# Reading an antibody interface on an MPN domain

The surface this binder covers combines a helical face of hydrophobic and basic side chains, a few strand residues, and loops bearing acidic groups. It belongs to the MPN domain-containing protein of Paremcibacter congregatus.

Target sequence: MMQLILSDKLMTQICHHVAADYPREACGLLIGLRDGGDEGQVTGVVPSPNMAADPHVSFEIDPALILKYHKQLRDKDDIILGHYHSHPEGLARPSDRDRQQNYDPAMVWVIVQVSKGHIGGVKAFLAPETQADFDVVPIVLF

Starting antibody Fv: VH: EVQLQQSGAELVKPGASVKLSCTASGFTFTNHYMHWVKQRPEQGLEWIGRINAHNGYTRYDPKFQGKATITADTSSNSAYLQVSSLTSEDTAVYYCARNKLGPQYLDYWGQGTSVTVSS VL: DIQMTQTTSSLSASLGDRVTISCRASQDISIYLNWYQQKPDGTVKLLIYYVEIPKSGVPSRFSGSGSGTDYSLTISNLEQEDVATYFCQQAFGTVWTFGGGTKLEIK

In silico complex, binder last:
Amino acid sequence: MMQLILSDKLMTQICHHVAADYPREACGLLIGLRDGGDEGQVTGVVPSPNMAADPHVSFEIDPALILKYHKQLRDKDDIILGHYHSHPEGLARPSDRDRQQNYDPAMVWVIVQVSKGHIGGVKAFLAPETQADFDVVPIVLF
Amino acid sequence: EVQLQQSGAELVKPGASVKLSCTASGFTFTNHYMHWVKQRPEQGLEWIGRINAHNGYTRYDPKFQGKATITADTSSNSAYLQVSSLTSEDTAVYYCARNKLGPQYLDYWGQGTSVTVSS
Amino acid sequence: DIQMTQTTSSLSASLGDRVTISCRASQDISIYLNWYQQKPDGTVKLLIYYVEIPKSGVPSRFSGSGSGTDYSLTISNLEQEDVATYFCQQAFGTVWTFGGGTKLEIK
């Protein structure tokens, strides 16, 4: 069972971005390390513009940003560990679309509930390798 | 040095099963998916599926569901492909390839194993 | 399934030429487009990942480009060792798929 290690500074960066983008979905990349499948450690947060056609109800991380970070991480131990996005007036859990399109269990999902510009909750998930639901991943702050 | 060493060529009868092996060296096996890819004579590459070497979970192209079974053994750093109920359509070269958890590409491939199904 | 189409199944070119191999996806696949080289002896190697990033050790004459549904691999200054079949592959969907391949020959 995996846990996600995240500093208070990086959590604050995510939450600040989410609150600033409300009522649009905010999104971005999580850079970090994956240790044997039991632990993820976030080492960087990369905010993205939301490229979705309707950013109030969906998100799309800028493909140019994704490519930029794959180039920067070439030959390094850090990887794109996962991503974050917000649910304005929604729950901090994966949507039905997320469940149908997700296929990479190495990807960590951080979902931030935001209501009326205020952070409601932050939860992390590991994408399932089957059609089962996402696994909740504990966030450990330090 | 990263290496994927595949088992030798197979000559098998219709209706039988075959189990191919792919032994990894030079990297941490449990940090990778292992994939299998089929190539029939004079044809393109077909993705069969993958296994997560850490937890053993598999995913298949639906057309190989029930035909192919992918397994892994962490004690021997090996992935396996079993192809059942062999027919002439199963005559192919089968490749294993690795995929580090996270990135979405096959960065090293085995040499291929030729399987011939003869009547 | 996401279908990958390489309309040109074979190409003939001369040493030193610039050649371009095209690949089209049945839907937008973001950056999840890779290129592989299969030599005549069957050896398969990753050339380019995520549209344009060369794998370590790949000669600089290989480059990739494209976005959305349309992608291409360019080989500048063609060399004899470049005789191979080139496959595009998408890793966007839950099922990975390859293009049909483009066989490159030197005339």

Binder residues are marked VH or VL and numbered sequentially along each chain; unmarked residues belong to the target. All structures and binding outcomes here are computer predictions, not measurements.

## Round 1: VL Y49→Q

The framework mutation VL Y49→Q is predicted to strengthen binding over the starting design. Both side chains only graze target R74. Elsewhere, VL S56 gains a hydrogen bond to D75, while VL E52 loses its packing against L67 and K71 and its salt bridge to K71. The smaller glutamine may let the neighboring loop resettle, though this trade does not clearly explain the gain. The mutation is kept.

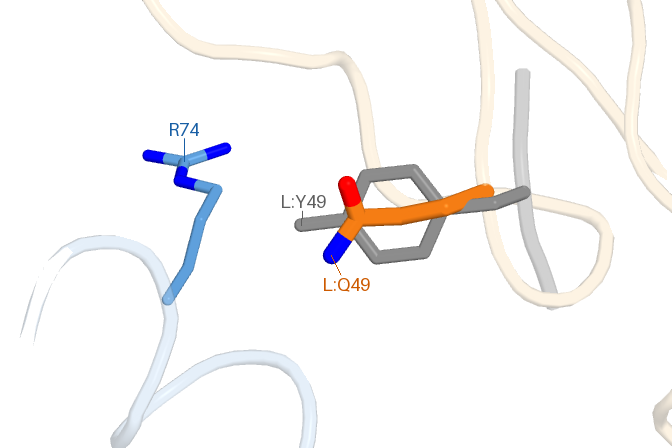
VL Y49→Q beside target R74, with the old side chain gray, the new one orange and target residues blue. In every panel, a dashed line is a polar contact in that particular model; some don't hold up in repeat predictions, and the text doesn't count them.

## Round 2: VL G93→I

With VL G93→I in CDR-L3, computed binding stays about level with the best design so far. Neither residue holds a lasting contact with the target, so the added hydrophobic surface seems to go unused. VH Y33 stops packing against E129, and VH R59 loses its hydrogen bond to that residue's backbone. The mutation is set aside.

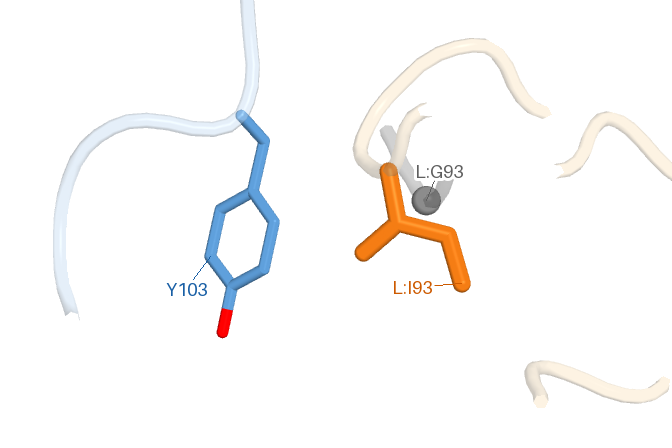
VL G93→I with target Y103.

## Round 3: VH P103→Q + VH Q104→R

The CDR-H3 pair VH P103→Q + VH Q104→R is predicted to stabilize the complex. VH Q104 rested against target D104, whereas arginine forms a salt bridge with it. At VH 103, proline's packing on I79 gives way to light contact with H70 and I79. VL E52 recovers its packing and salt bridge, although VH R59 loses its bond to the E129 backbone. Charge pairing plausibly helps, but neither mutation is tested alone. Both carry forward.

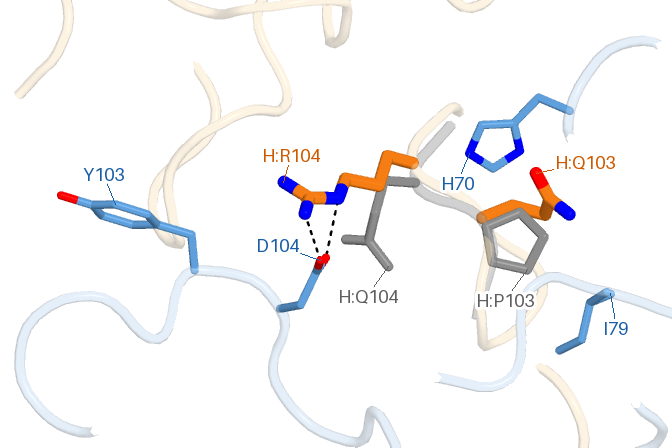
VH P103→Q + VH Q104→R with target H70, I79, Y103 and D104.

## Round 4: VH Q103→Y + VL E52→D

Computed binding goes down sharply with VH Q103→Y + VL E52→D. The tyrosine packs against H70 and I79, and VH R59 regains its bond to the E129 backbone. In CDR-L2, however, aspartate only brushes K71, losing glutamate's salt bridge and its packing on L67 and K71. Aspartate has the same charge but is one methylene shorter, so reach may be the problem, though the tyrosine could also contribute. Neither is kept.

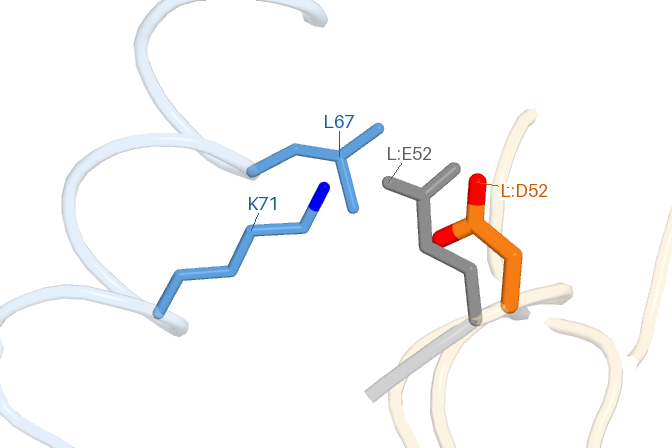
VL E52→D with target L67 and K71.

## Round 5: VL S30→V + VL G93→I

For VL S30→V + VL G93→I, the predicted effect is positive. In CDR-L1, valine packs against P63, which serine hardly reached. Isoleucine now lies against target Y103, where glycine made only slight contact. Both place branched hydrocarbon against a ring, which probably buries more nonpolar surface. The isoleucine alone made little difference in round 2, so the gain may come from valine, the combination or the changed background. Both join the best design so far.

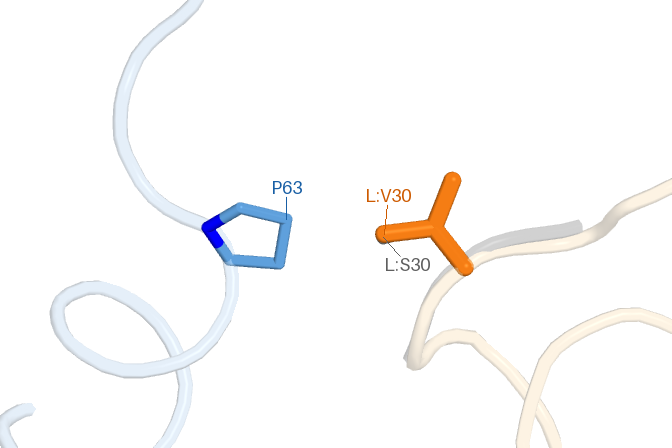
VL S30→V with target P63.

## Round 6: VL Y32→D + VL Y50→F

VL Y32→D + VL Y50→F is predicted to weaken binding greatly. In CDR-L1, VL Y32 lightly touched I66, and aspartate finds no stable partner. In CDR-L2, phenylalanine preserves the packing of VL Y50 on H70. New hydrogen bonds from VH H54 to D38 and the G36 backbone do not compensate. A charge near hydrophobic I66 may be costly, but its effect cannot be separated from that of the lost VL Y50 hydroxyl. The pair is dropped.

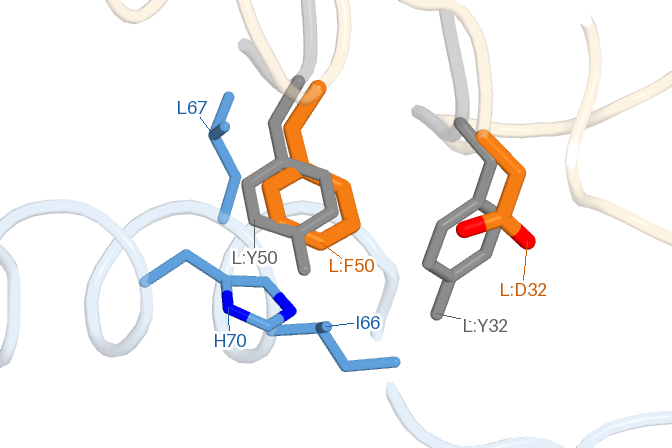
VL Y32→D + VL Y50→F with target I66, L67 and H70.

## Round 7: VH Y33→L + VL Y32→F

The design with VH Y33→L + VL Y32→F is expected to be a much weaker binder. VH Y33, in CDR-H1, packs against E129 and hydrogen-bonds to it; leucine has no side-chain donor and scarcely reaches it. Phenylalanine at VL 32 loses the faint I66 contact. VH H54 again gains bonds to D38 and the G36 backbone. The loosened hold on E129 is a likely cause, and both tyrosines stay.

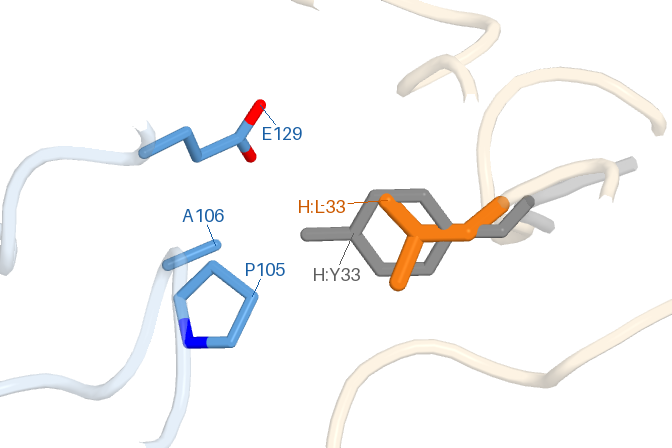
VH Y33→L with target P105, A106 and E129.

## Round 8: VH T30→L

VH T30→L, in CDR-H1, leaves predicted binding essentially unchanged. Threonine and leucine each just skim G36, suggesting a rim position where a larger hydrophobic group has little to pack against. Threonine remains.

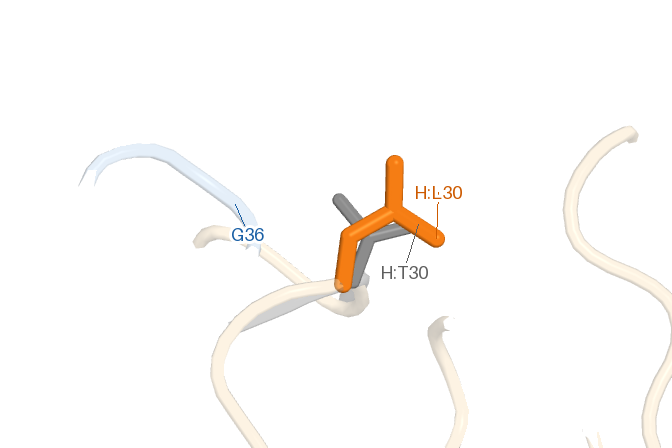
VH T30→L with target G36.

## Round 9: VH Y33→F + VL Y32→M

The combination VH Y33→F + VL Y32→M is predicted to destabilize the complex severely. Phenylalanine retains the ring but loses the hydrogen bond to E129, making only glancing contact with it and A106. Methionine grazes I66 much as tyrosine did. Together with round 7, this points to the VH Y33 hydroxyl, although VL 32 changes both times. Neither mutation carries forward.

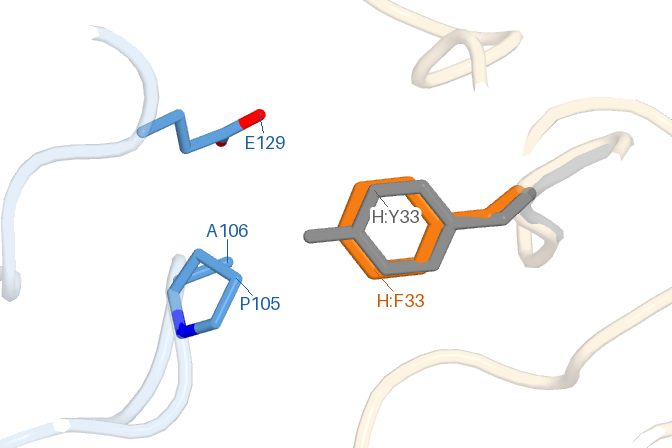
VH Y33→F with target P105, A106 and E129.

## Round 10: VL T94→S + VL V95→P

Computed binding goes up with VL T94→S + VL V95→P in CDR-L3. Threonine lay against target Y103 and P105; serine instead sits against D104 and makes a backbone-to-backbone hydrogen bond with N102. VL 95 has no persistent target contact before or after, so proline may act by restricting the loop's shape.

The changes extend to the other chain. VH R50 gains a salt bridge to D104 and a hydrogen bond to the E129 backbone, and VH Y33 adds packing on P105. In exchange, VH R104 gives up its salt bridge and packing with D104, and VH N52 its packing on E129. The benefit may lie in this whole rearrangement. Both mutations are kept.

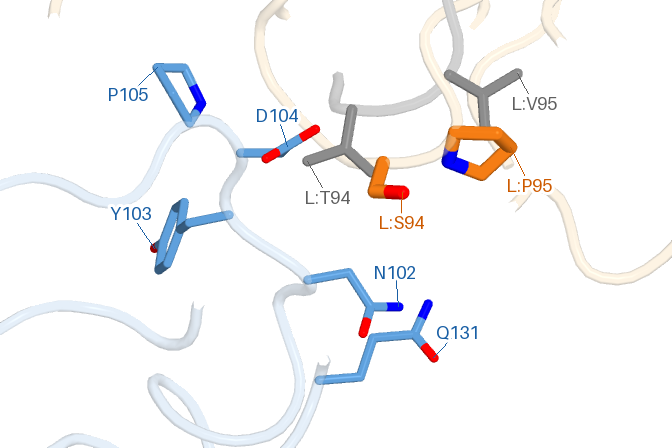
VL T94→S + VL V95→P with target N102, Y103, D104, P105 and Q131.

## Round 11: VL Y32→S + VL S56→Y

The predicted effect of VL Y32→S + VL S56→Y is negative. In the best design so far, VL Y32 packs against I66, a contact that the small serine loses. The new CDR-L2 tyrosine only brushes R74 and D75, little more than serine's light touch on R74. VL F92 gains a backbone hydrogen bond with D104, but the lost packing may outweigh it. The pair is discarded.

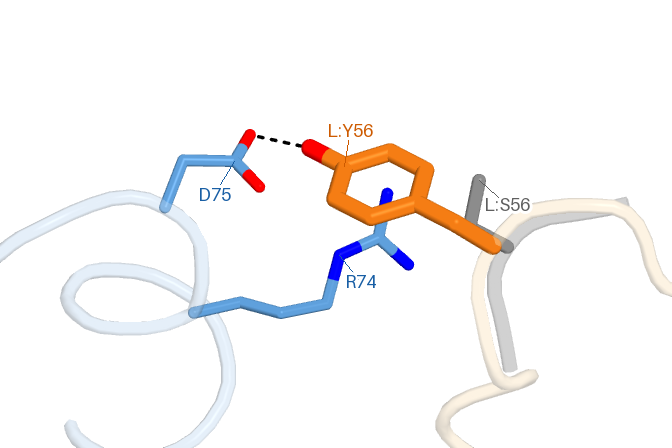
VL S56→Y with target R74 and D75.

## Round 12: VH H54→R + VH G102→S

VH H54→R + VH G102→S is predicted to weaken binding. In CDR-H2, arginine repeats histidine's packing on G36 and its bond to that backbone. In CDR-H3, serine grazes I79, P105 and M107, where glycine grazed I79, I80 and M107. VL I31 gains packing on P63, but VH N31 loses its bond to the G36 backbone and VL Y32 its packing on I66. The cost may therefore be indirect. Neither mutation is retained.

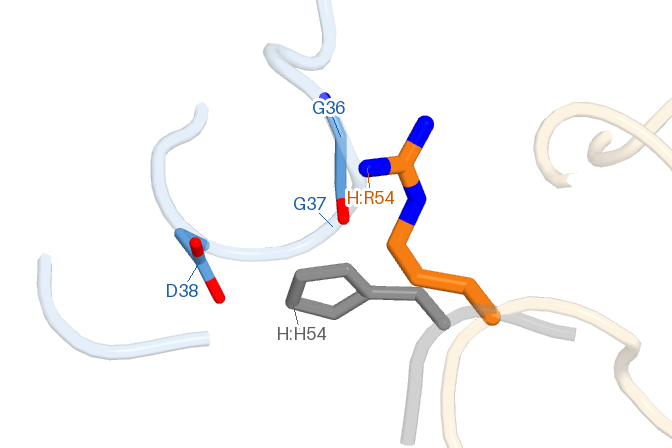
VH H54→R with target G36, G37 and D38.

## Round 13: VH G102→M + VL Y32→F

With VH G102→M + VL Y32→F, the design is expected to be a weaker binder. Methionine replaces glycine's light contacts with packing on R34, I79, L81 and M107. Phenylalanine maintains the packing on I66, and VH R59 gains a bond to the T130 backbone. These contacts do not explain the decline; glycine's backbone freedom or the tyrosine hydroxyl may matter. The best design so far stands.

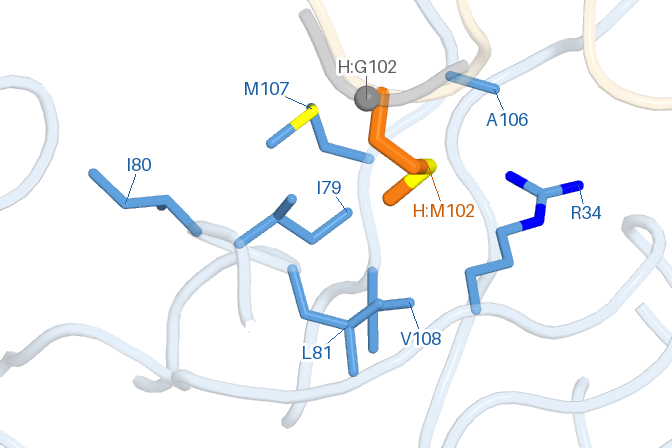
VH G102→M with target residues including R34, I79, L81 and M107.

## Round 14: VH Q103→K

Computed binding goes down with VH Q103→K in CDR-H3. Lysine packs against I79, whereas glutamine lightly touched H70, I79 and P105. VH R59 gains a bond to the E129 backbone, but VL Y32 stops packing on I66. That loss, or an unpaired positive charge near the helix's basic residues, could be responsible. Glutamine stays.

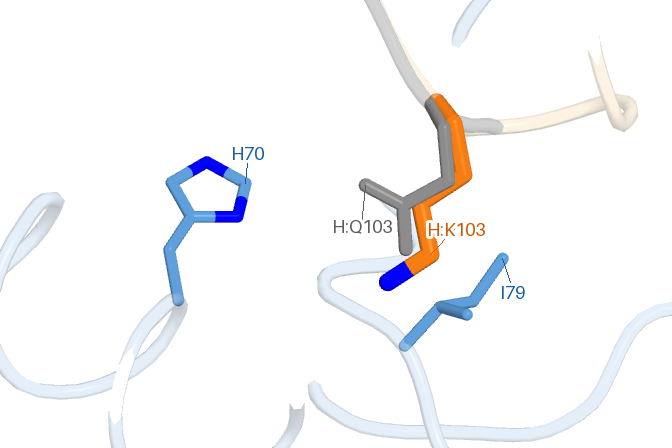
VH Q103→K with target H70 and I79.

## The resulting design

The best design overall comes from round 10 and is expected to be a much stronger binder than the start, with a confidently modelled interface. It carries VH P103→Q + VH Q104→R and VL S30→V + VL Y49→Q + VL G93→I + VL T94→S + VL V95→P.

Final sequence: VH: EVQLQQSGAELVKPGASVKLSCTASGFTFTNHYMHWVKQRPEQGLEWIGRINAHNGYTRYDPKFQGKATITADTSSNSAYLQVSSLTSEDTAVYYCARNKLGQRYLDYWGQGTSVTVSS VL: DIQMTQTTSSLSASLGDRVTISCRASQDIVIYLNWYQQKPDGTVKLLIQYVEIPKSGVPSRFSGSGSGTDYSLTISNLEQEDVATYFCQQAFISPWTFGGGTKLEIK

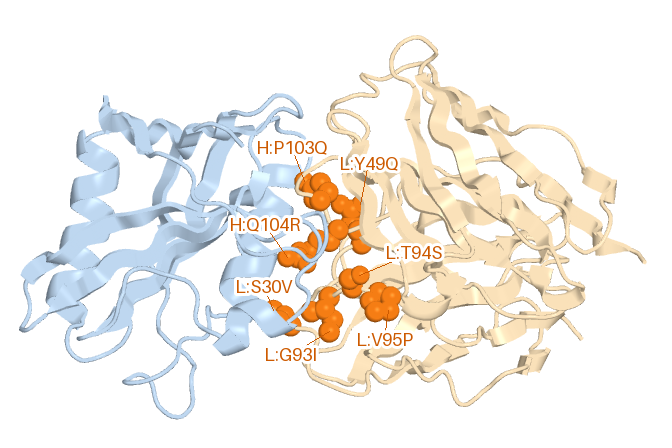
The final complex, with the target pale blue, the binder pale orange and side chains that differ from the start as orange spheres.

## What this target wants from a binder

At the acidic loops, the predictions favor hydrogen-bond donors and well-placed positive charge. VH Y33 and VH N52 bond to E129, VH R50 forms salt bridges with D104 and E129, and VH R104 and VL W96 bond to the D104 backbone. Nearby, hydrophobic VL F92 and VL I93 cover target Y103, followed by the favored VL S94 and VL P95 pair. VH N31 and VH H54 hold the G36 backbone.

Along the helix, they favor nonpolar and aromatic packing: VL V30 on P63, VL I31 and VL Y32 on I66, and VL Y50 and VL I53 around H70. VL E52 has the length to reach K71, and glutamine is preferred to tyrosine at VL 49.

The predictions argue against lysine at VH 103. With less certainty, since the mutations come in pairs, they also argue against replacing VH Y33, VL Y32 or VH G102, or shortening VL E52. Extra bulk toward I79 is no sure gain: each variant that adds packing there has weaker predicted binding.